The target is a transcriptional coactivator p15 (PC4) C-terminal domain-containing protein from Planctomycetia.

Target sequence: MTDKKKPIDTVRLPGGMKATTWFNTSEKGKTFTTTTITRTFKGKDGFKDSTSFSHDELLKVAKIAEQAYDRITDIKASEADKSNDSSED

Starting nanobody, numbered sequentially along the chain: QVQLQESGGGLVQAGGSLRLSCVASGRSIRGYAVVWFRQAPGKERKFVAAIWREYPDYAESVKGRFTISRDNAKNTVHLQMNSLKPEDTAVYYCHSRDDKRGVDYWGKGTQVTVSS

Predicted complex (target, then binder):
Amino acid sequence: MTDKKKPIDTVRLPGGMKATTWFNTSEKGKTFTTTTITRTFKGKDGFKDSTSFSHDELLKVAKIAEQAYDRITDIKASEADKSNDSSED
Amino acid sequence: QVQLQESGGGLVQAGGSLRLSCVASGRSIRGYAVVWFRQAPGKERKFVAAIWREYPDYAESVKGRFTISRDNAKNTVHLQMNSLKPEDTAVYYCHSRDDKRGVDYWGKGTQVTVSS
Repeated sequence: MTDKKKPIDTVRLPGGMKATTWFNTSEKGKTFTTTTITRTFKGKDGFKDSTSFSHDELLKVAKIAEQAYDRITDIKASEADKSNDSSED
Repeated sequence: QVQLQESGGGLVQAGGSLRLSCVASGRSIRGYAVVWFRQAPGKERKFVAAIWREYPDYAESVKGRFTISRDNAKNTVHLQMNSLKPEDTAVYYCHSRDDKRGVDYWGKGTQVTVSS
């Protein structure tokens, strides 16, 4: 059994397309995010993920990247708002 | 100004467990990444585990053995250390960075010693 790391965010578009964003840390302790873009399709042995896209899918790739960028930007901005809350004092 | 205070270190036999705590005062760390580092004598400080909001990350050497968590009500981050090895012997530091203000906060460290 494999325990998978929980993603920060997943954006989805029709056709099985998703952008999944993860929290990461470098060996020196610097924190950052990464995003993977995949398409899930039904193969003979069940559902599979691919990083290959038909030319008809390329505009969806552009759209989902833009959506993921905006979502991650908003998520990071909400972190700043929480750090300014001084009501506990 | 934020102050970080580690606790929970000590001497433990190999295979044992310890639970470290990093308590923050002065300001909430709720929205900040909190990173545990460790430093063995004569070695550079190394990343152990980090948590941002509810999302943890781990150095490969501790995956499956250590669990990081946070308690926002108590302004505290915990590091549960199981299946300890002599190689885990180090001073453990918690760290947080306020990127908006460009300030780093470090605790004074807590010693963990794992004997065989």

No binding measurements went into this account; every structure and effect is a prediction.

The first design combined Arg27Met in CDR1 with Ile51Val and Asp57Gln in CDR2, and the predicted consequence for complex formation was a loss. The model could no longer place the binder reliably. Arg27 and Ile51 had only grazed the target, whereas Asp57 had formed a salt bridge with target Lys5 and hydrogen bonds with Thr25. That made Asp57Gln a suspect, though the mutations could not be separated. The starting sequence remained the template.

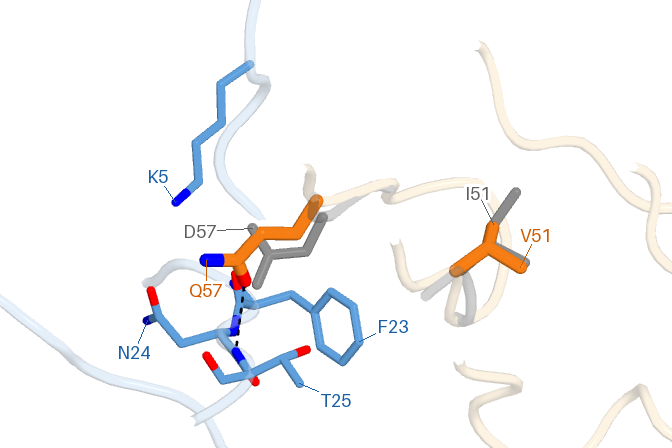
Asp57Gln and Ile51Val near target Lys5, Phe23, Asn24 and Thr25, with old side chains in gray, new ones in orange and target residues in blue. Throughout, dashed lines are the polar contacts of just the one model drawn; the text follows the consensus of the predictions, so the two can differ.

Val35Ala, in CDR1, left the nanobody a much weaker binder in the prediction, with no dependable pose. Valine had made only glancing contact with target Gly29 and Thr31, too little to explain such a drop. It may have supported the nanobody's own binding surface in a way the smaller alanine could not.

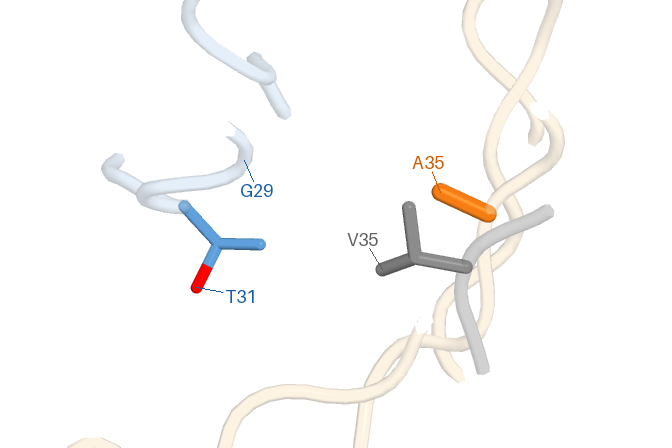
Val35Ala beside target Gly29 and Thr31.

With Arg53Met in CDR2, the design was predicted to outperform the template. Arginine had just brushed Ile75 on the target's helix. Methionine packed against Glu79 of that helix, and the binder's neighboring Trp52 gained contact with target Lys76. A flexible, uncharged chain probably settled against the helix more easily, since even glutamate offers a nonpolar stem to lean on. This design became the template.

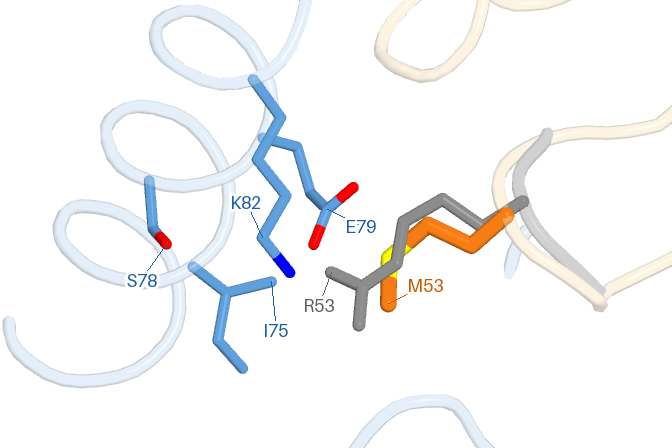
Arg53Met with target Ile75, Ser78, Glu79 and Lys82.

The computed effect of Ile51Ala, in CDR2, was unfavorable for binding. Both residues lay at the fringe of target Phe23, so the contacts offered no explanation. This position usually points into a nanobody's core, and shrinking it may have loosened the support beneath the loop.

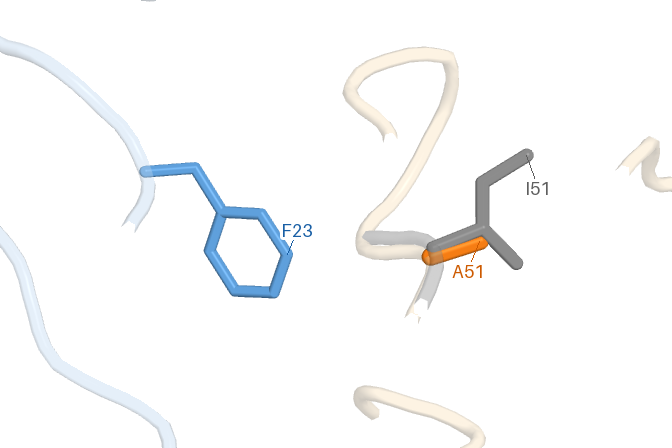
Ile51Ala near target Phe23.

Judged against the template, the Asp57Asn variant's predicted hold on the target was neither firmer nor looser. Asparagine gave up the salt bridge to target Lys5 but kept the hydrogen bonds to Thr25 and added one to the backbone of Phe23. The binder's Ala50 also gained contact with target Thr25. The charge seemed dispensable when a similarly sized amide could bond to the strand. The template kept Asp57.

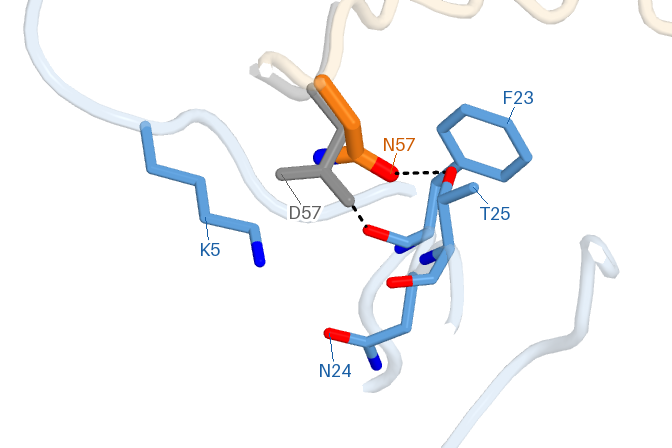
Asp57Asn with target Lys5, Phe23, Asn24 and Thr25.

Ser28Glu and Gly31Leu in CDR1, together with Tyr55Trp in CDR2, amounted to a predicted loss for complex formation. Glu28 gained a hydrogen bond to target Ser83, while Leu31 traded glycine's backbone bond to that serine for packing on it and Ala80. Trp55 still touched target Ile8 and Phe23, but its hydrogen bond moved from the backbone of Ile8 to that of Pro7. The binder's Arg30 also came away from target Lys82. No single mutation could be blamed.

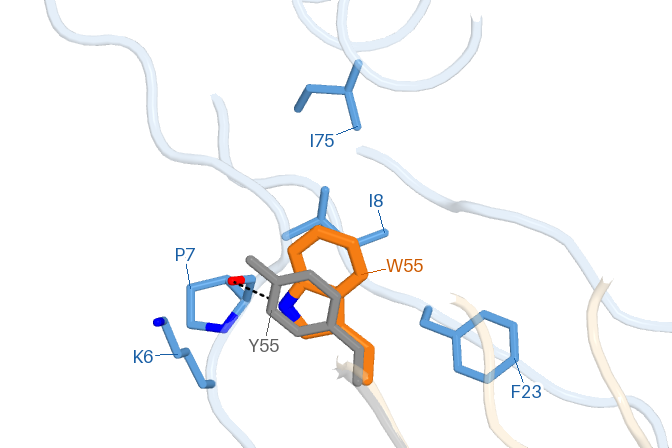
Tyr55Trp among target Lys6, Pro7, Ile8, Phe23 and Ile75.

Met53Phe was predicted to leave the nanobody a weaker binder. Phenylalanine rested on target Glu79 just as methionine had, so the contacts did not distinguish them. Being hydrophobic was apparently not enough here, and a rigid ring may have followed the helix surface less well than a pliable chain.

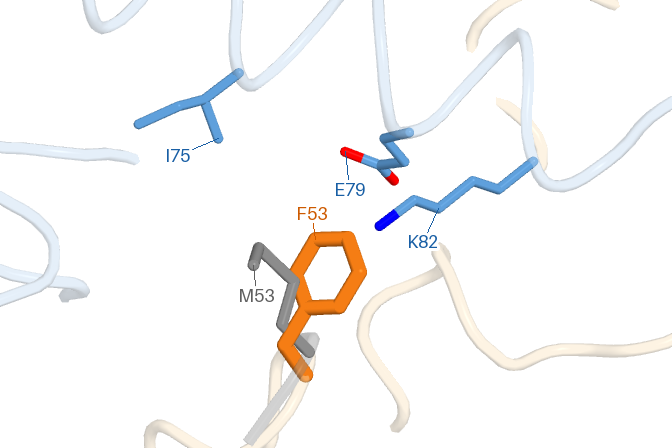
Met53Phe beside target Ile75, Glu79 and Lys82.

The Ile51Asp design fell far short of the template in the prediction, and no trustworthy pose emerged. Isoleucine had hardly touched target Phe23, which again suggested a role inside the binder. If the side chain was buried, aspartate would have put a charge in a greasy environment, a plausible reason for faring even worse than alanine.

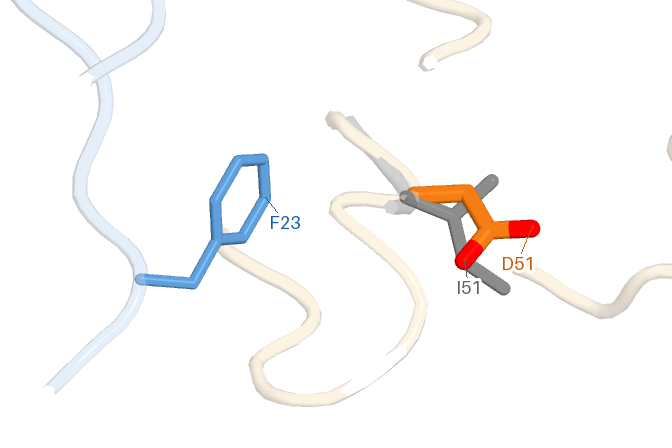
Ile51Asp near target Phe23, with the variant superimposed on the earlier design's pose.

Asp57Tyr had an unfavorable effect on modelled binding. The ring lay against target Lys5, Phe23, Asn24 and Thr25, but the salt bridge and the hydrogen bonds to Thr25 disappeared. Since asparagine had shed the same salt bridge without penalty, the missing hydrogen bonds or the added bulk were the likelier cause.

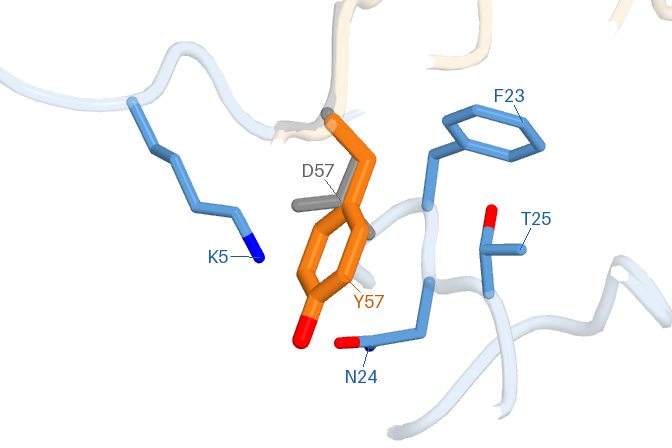
Asp57Tyr with target Lys5, Phe23, Asn24 and Thr25.

With Pro56Glu in CDR2, the predicted hold on the target was looser than the template's. Either residue only skimmed target Lys5 and Phe23. Elsewhere, the binder's Glu54 picked up target Lys6, and its Arg30 lost contact with target Lys82. These shifts gave no clear explanation, but proline restricts the backbone and may have helped keep the loop in shape.

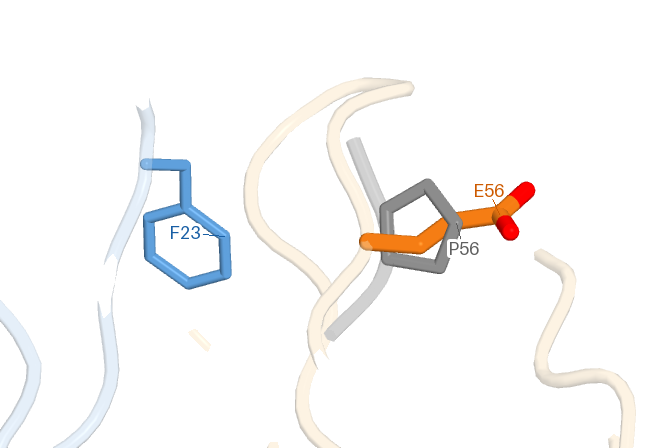
Pro56Glu near target Phe23.

For Gly31Arg, the computed consequence for complex formation was a loss. Arginine made a salt bridge with target Asp85, and the binder's Arg101 reached the backbone of target Asp89. However, glycine's backbone hydrogen bond to target Ser83 vanished, as it had with leucine, and the binder's Tyr32 and Trp52 lost their contacts with target Ser83 and Ile75, respectively. Having no side chain here probably let CDR1 nestle against the end of the helix.

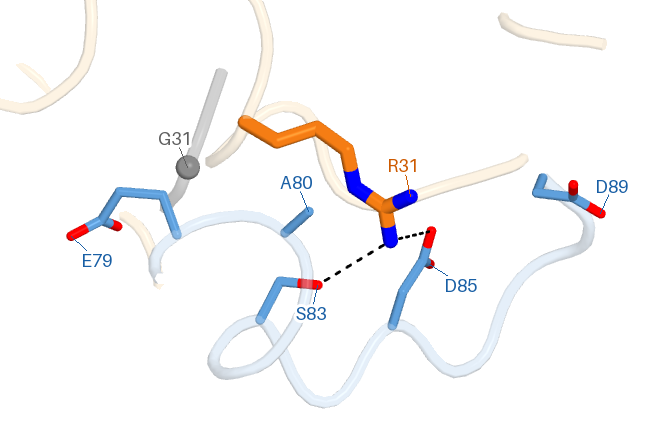
Gly31Arg with target Glu79, Ala80, Ser83, Asp85 and Asp89.

Tyr55Val made the nanobody a stronger binder in the prediction. Valine gave up tyrosine's hydrogen bond to the backbone of target Ile8 and its contact with Pro7, yet still packed on Lys6, Ile8 and Phe23. Meanwhile, binder Ala33 reached target Phe23, binder Trp52 reached target Thr33, and binder Ser28 formed a backbone hydrogen bond with target Ser83. Close contact between the like charges of binder Arg30 and target Lys82 also disappeared. A compact hydrophobic residue seemed to let the whole surface seat better, and this design became the template.

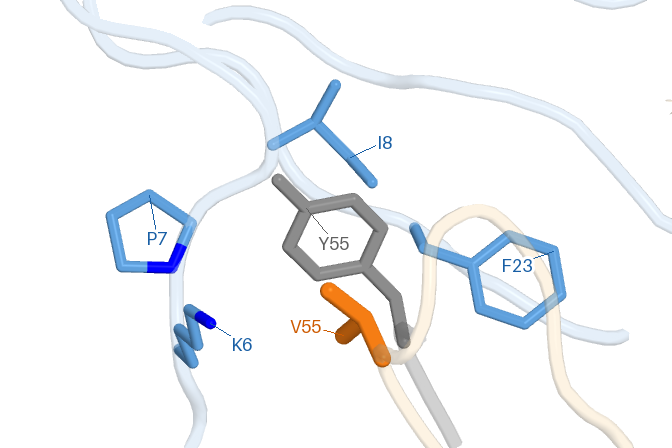
Tyr55Val among target Lys6, Pro7, Ile8 and Phe23.

The Trp52His design, altered in CDR2, was predicted to underperform the template by a wide margin and had no reliable pose. Tryptophan had spanned target Ile8, Phe23 and Thr33 on the strands and Ile75, Lys76 and Glu79 on the helix. The smaller, more polar histidine ring presumably could not fill that space.

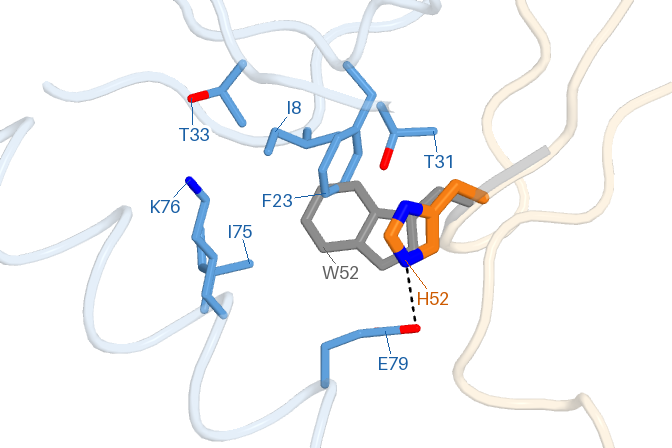
Trp52His with target Ile8, Phe23, Thr31, Thr33, Ile75, Lys76 and Glu79.

Asp57Asn returned alongside Lys100Arg and Val103Lys in CDR3, and the combined effect was favorable for predicted binding. Asn57 again added a hydrogen bond to the backbone of target Phe23. Where Lys100 had only grazed target Asn84, Arg100 bonded to the backbone of Ala77, packed on Ala80 and formed a salt bridge with Asp81. Lys103 came just within reach of target Asp89, while binder Trp52 lost contact with target Ile75. Arginine's new grip on the helix was a plausible contributor, especially as Asp57Asn had been neutral on an earlier template, but it was never tested alone. All three mutations were carried into the new template.

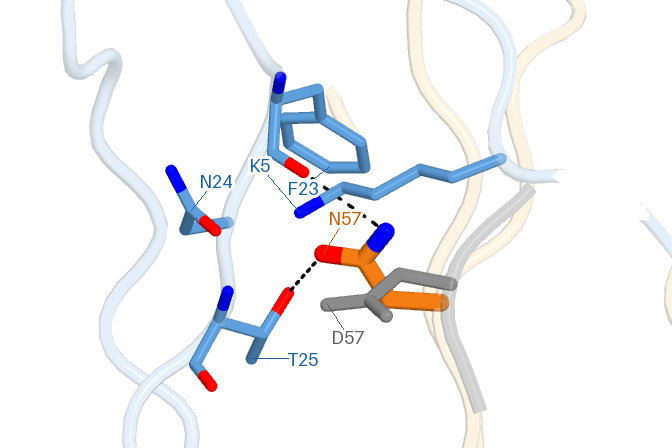
Asp57Asn beside target Lys5, Phe23, Asn24 and Thr25.

Compared with that template, the Trp52Tyr variant's modelled hold was far looser. Tyrosine kept target Ile8 and Phe23 but lost Thr33, Lys76 and Glu79. In CDR1, Arg27, Arg30 and Gly31 all lost hydrogen bonds to target Ser83, and a new salt bridge from binder Arg30 to target Glu79 did not make up for it. As with histidine, a single ring seemed too small to join the strands and the helix.

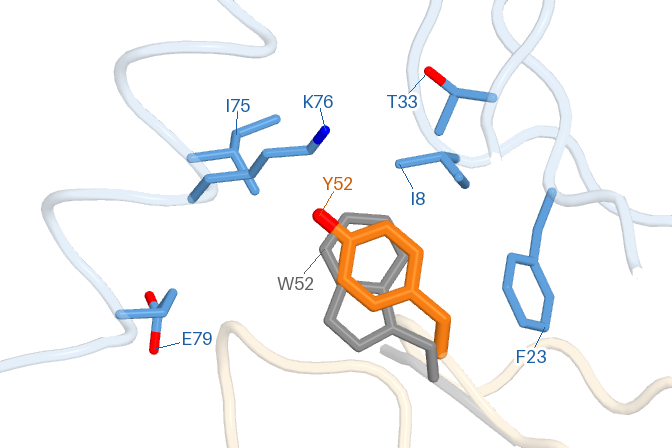
Trp52Tyr with target Ile8, Phe23, Thr33, Ile75, Lys76 and Glu79.

Combining Arg30Trp, Met53Val and Asn57Leu brought a large predicted loss in complex formation, and the binder shifted on the target. Trp30 lay on target Glu79 instead of Lys82, and CDR1 lost its hydrogen bonds to Ser83. Val53 retained only target Ile75, where methionine had by now been touching Ile8 and Glu79 as well. Leu57 still packed along the target strand, but its side chain could not hydrogen bond to it. Any of these could have contributed.

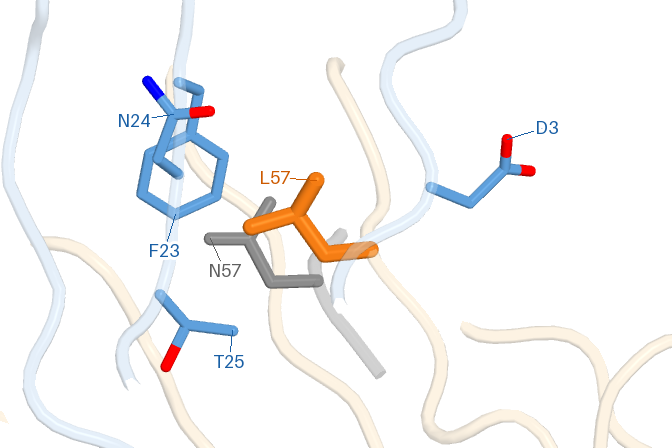
Asn57Leu with target Asp3, Phe23, Asn24 and Thr25.

Arg30Leu, Gly31Arg and Trp52Leu together left a much weaker predicted binder. Leu30 found no lasting contact, Arg31 only brushed the target helix, and CDR1 again let go of target Ser83. Leu52 kept only target Phe23 from tryptophan's broad footprint. The result agreed with the earlier single mutations at positions 31 and 52, though it could not apportion the damage.

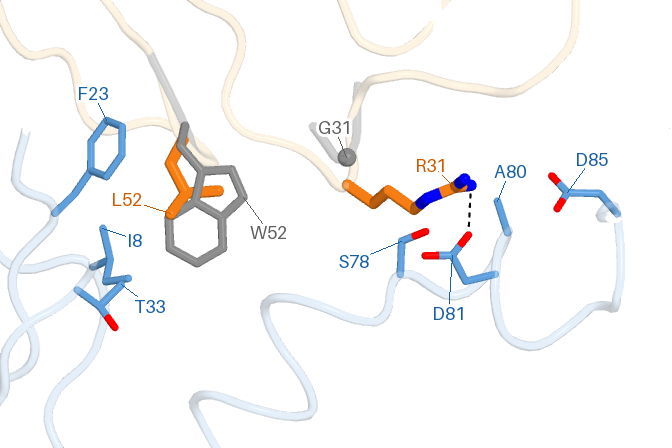
Trp52Leu and Gly31Arg with target Ile8, Phe23, Thr33, Ser78, Ala80, Asp81 and Asp85.

The design carrying Arg27Gln, Trp52Lys and Val55Trp stood far below the template in the prediction, with no convincing placement on the target. Arg27 had bonded to the backbone of target Ser83, while Trp52 and Val55 had both covered target Ile8 and Phe23. Bringing a charge to that hydrophobic patch and extra bulk beside it probably hurt, although the effects were not separable.

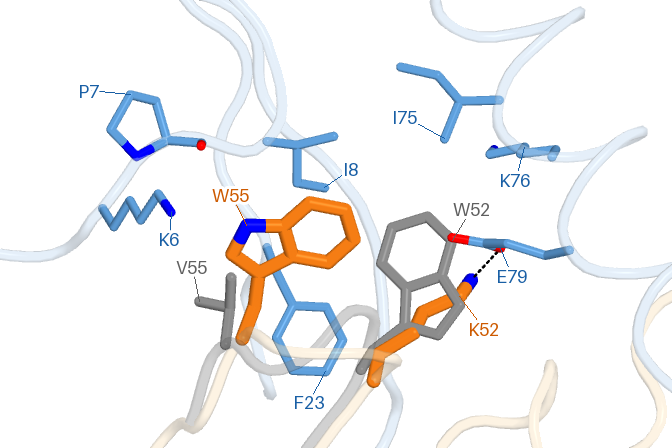
Trp52Lys and Val55Trp with target Lys6, Pro7, Ile8, Phe23, Ile75, Lys76 and Glu79.

The computed effect of Ile29Met, Asn57Gly and Arg100Asn was strongly unfavorable for binding. In CDR1, Met29 stayed at the margin of target Ser83, like isoleucine before it. Gly57 lost asparagine's hydrogen bonds and packing along the target strand, and the short, neutral Asn100 only grazed target Ala80, with no salt bridge to Asp81. Removing both polar anchors at once was the likely cause, with the share of each unknown.

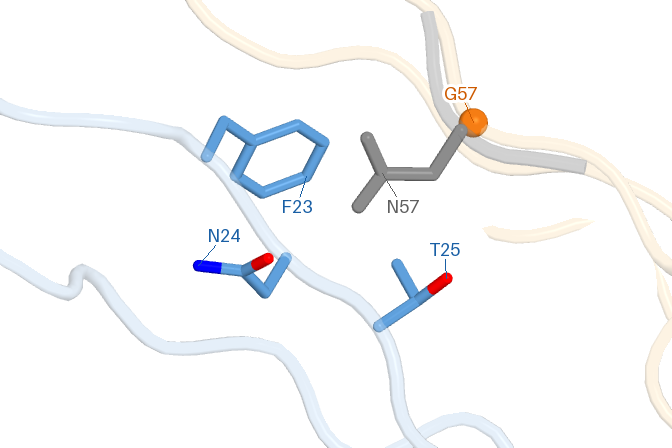
Asn57Gly beside target Phe23, Asn24 and Thr25.

The best design overall carried Arg53Met, Tyr55Val, Asp57Asn, Lys100Arg and Val103Lys. It was predicted to bind far better than the starting nanobody, with a confidently modelled interface.

Final sequence: QVQLQESGGGLVQAGGSLRLSCVASGRSIRGYAVVWFRQAPGKERKFVAAIWMEVPNYAESVKGRFTISRDNAKNTVHLQMNSLKPEDTAVYYCHSRDDRRGKDYWGKGTQVTVSS

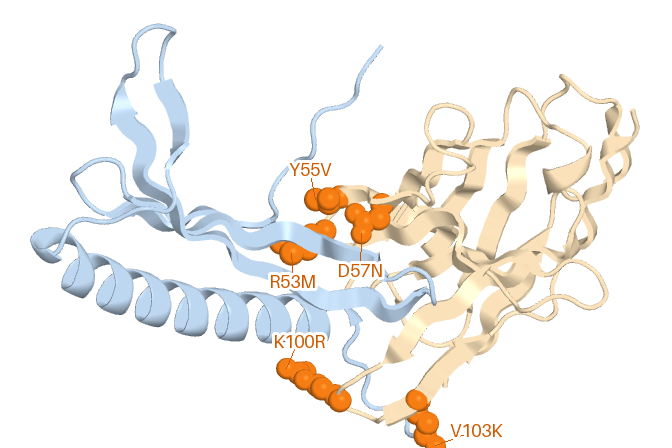
The whole final complex, with the target in pale blue, the binder in pale orange and side chains that differ from the start as orange spheres.

Above all, the predictions favored tryptophan at binder position 52, bridging the target's Ile8 and Phe23 patch and its helix. Around it, they preferred flexible methionine at 53 and compact valine at 55 to aromatic rings. Position 57 called for a short polar side chain, asparagine or aspartate, that could hydrogen bond to target Thr25. Framework residues Phe37 and Phe47 covered target Gly29 nearby, though neither was varied.

Along the helix, the predictions favored glycine at binder position 31 and a CDR1 able to hydrogen bond with target Ser83, largely through backbone atoms. Arginine at binder position 100 looked well suited to reaching target Asp81, with the caveat that it was only tested alongside other mutations.

The changes to avoid, by these predictions, were replacing Trp52, adding bulk at 31, giving up the hydrogen bonds at 57, and disturbing the binder's Val35, Ile51 or Pro56, which seemed to matter despite scarcely touching the target. A new salt bridge was no guarantee of better predicted binding when it came at the cost of the close fit against the strands and helix.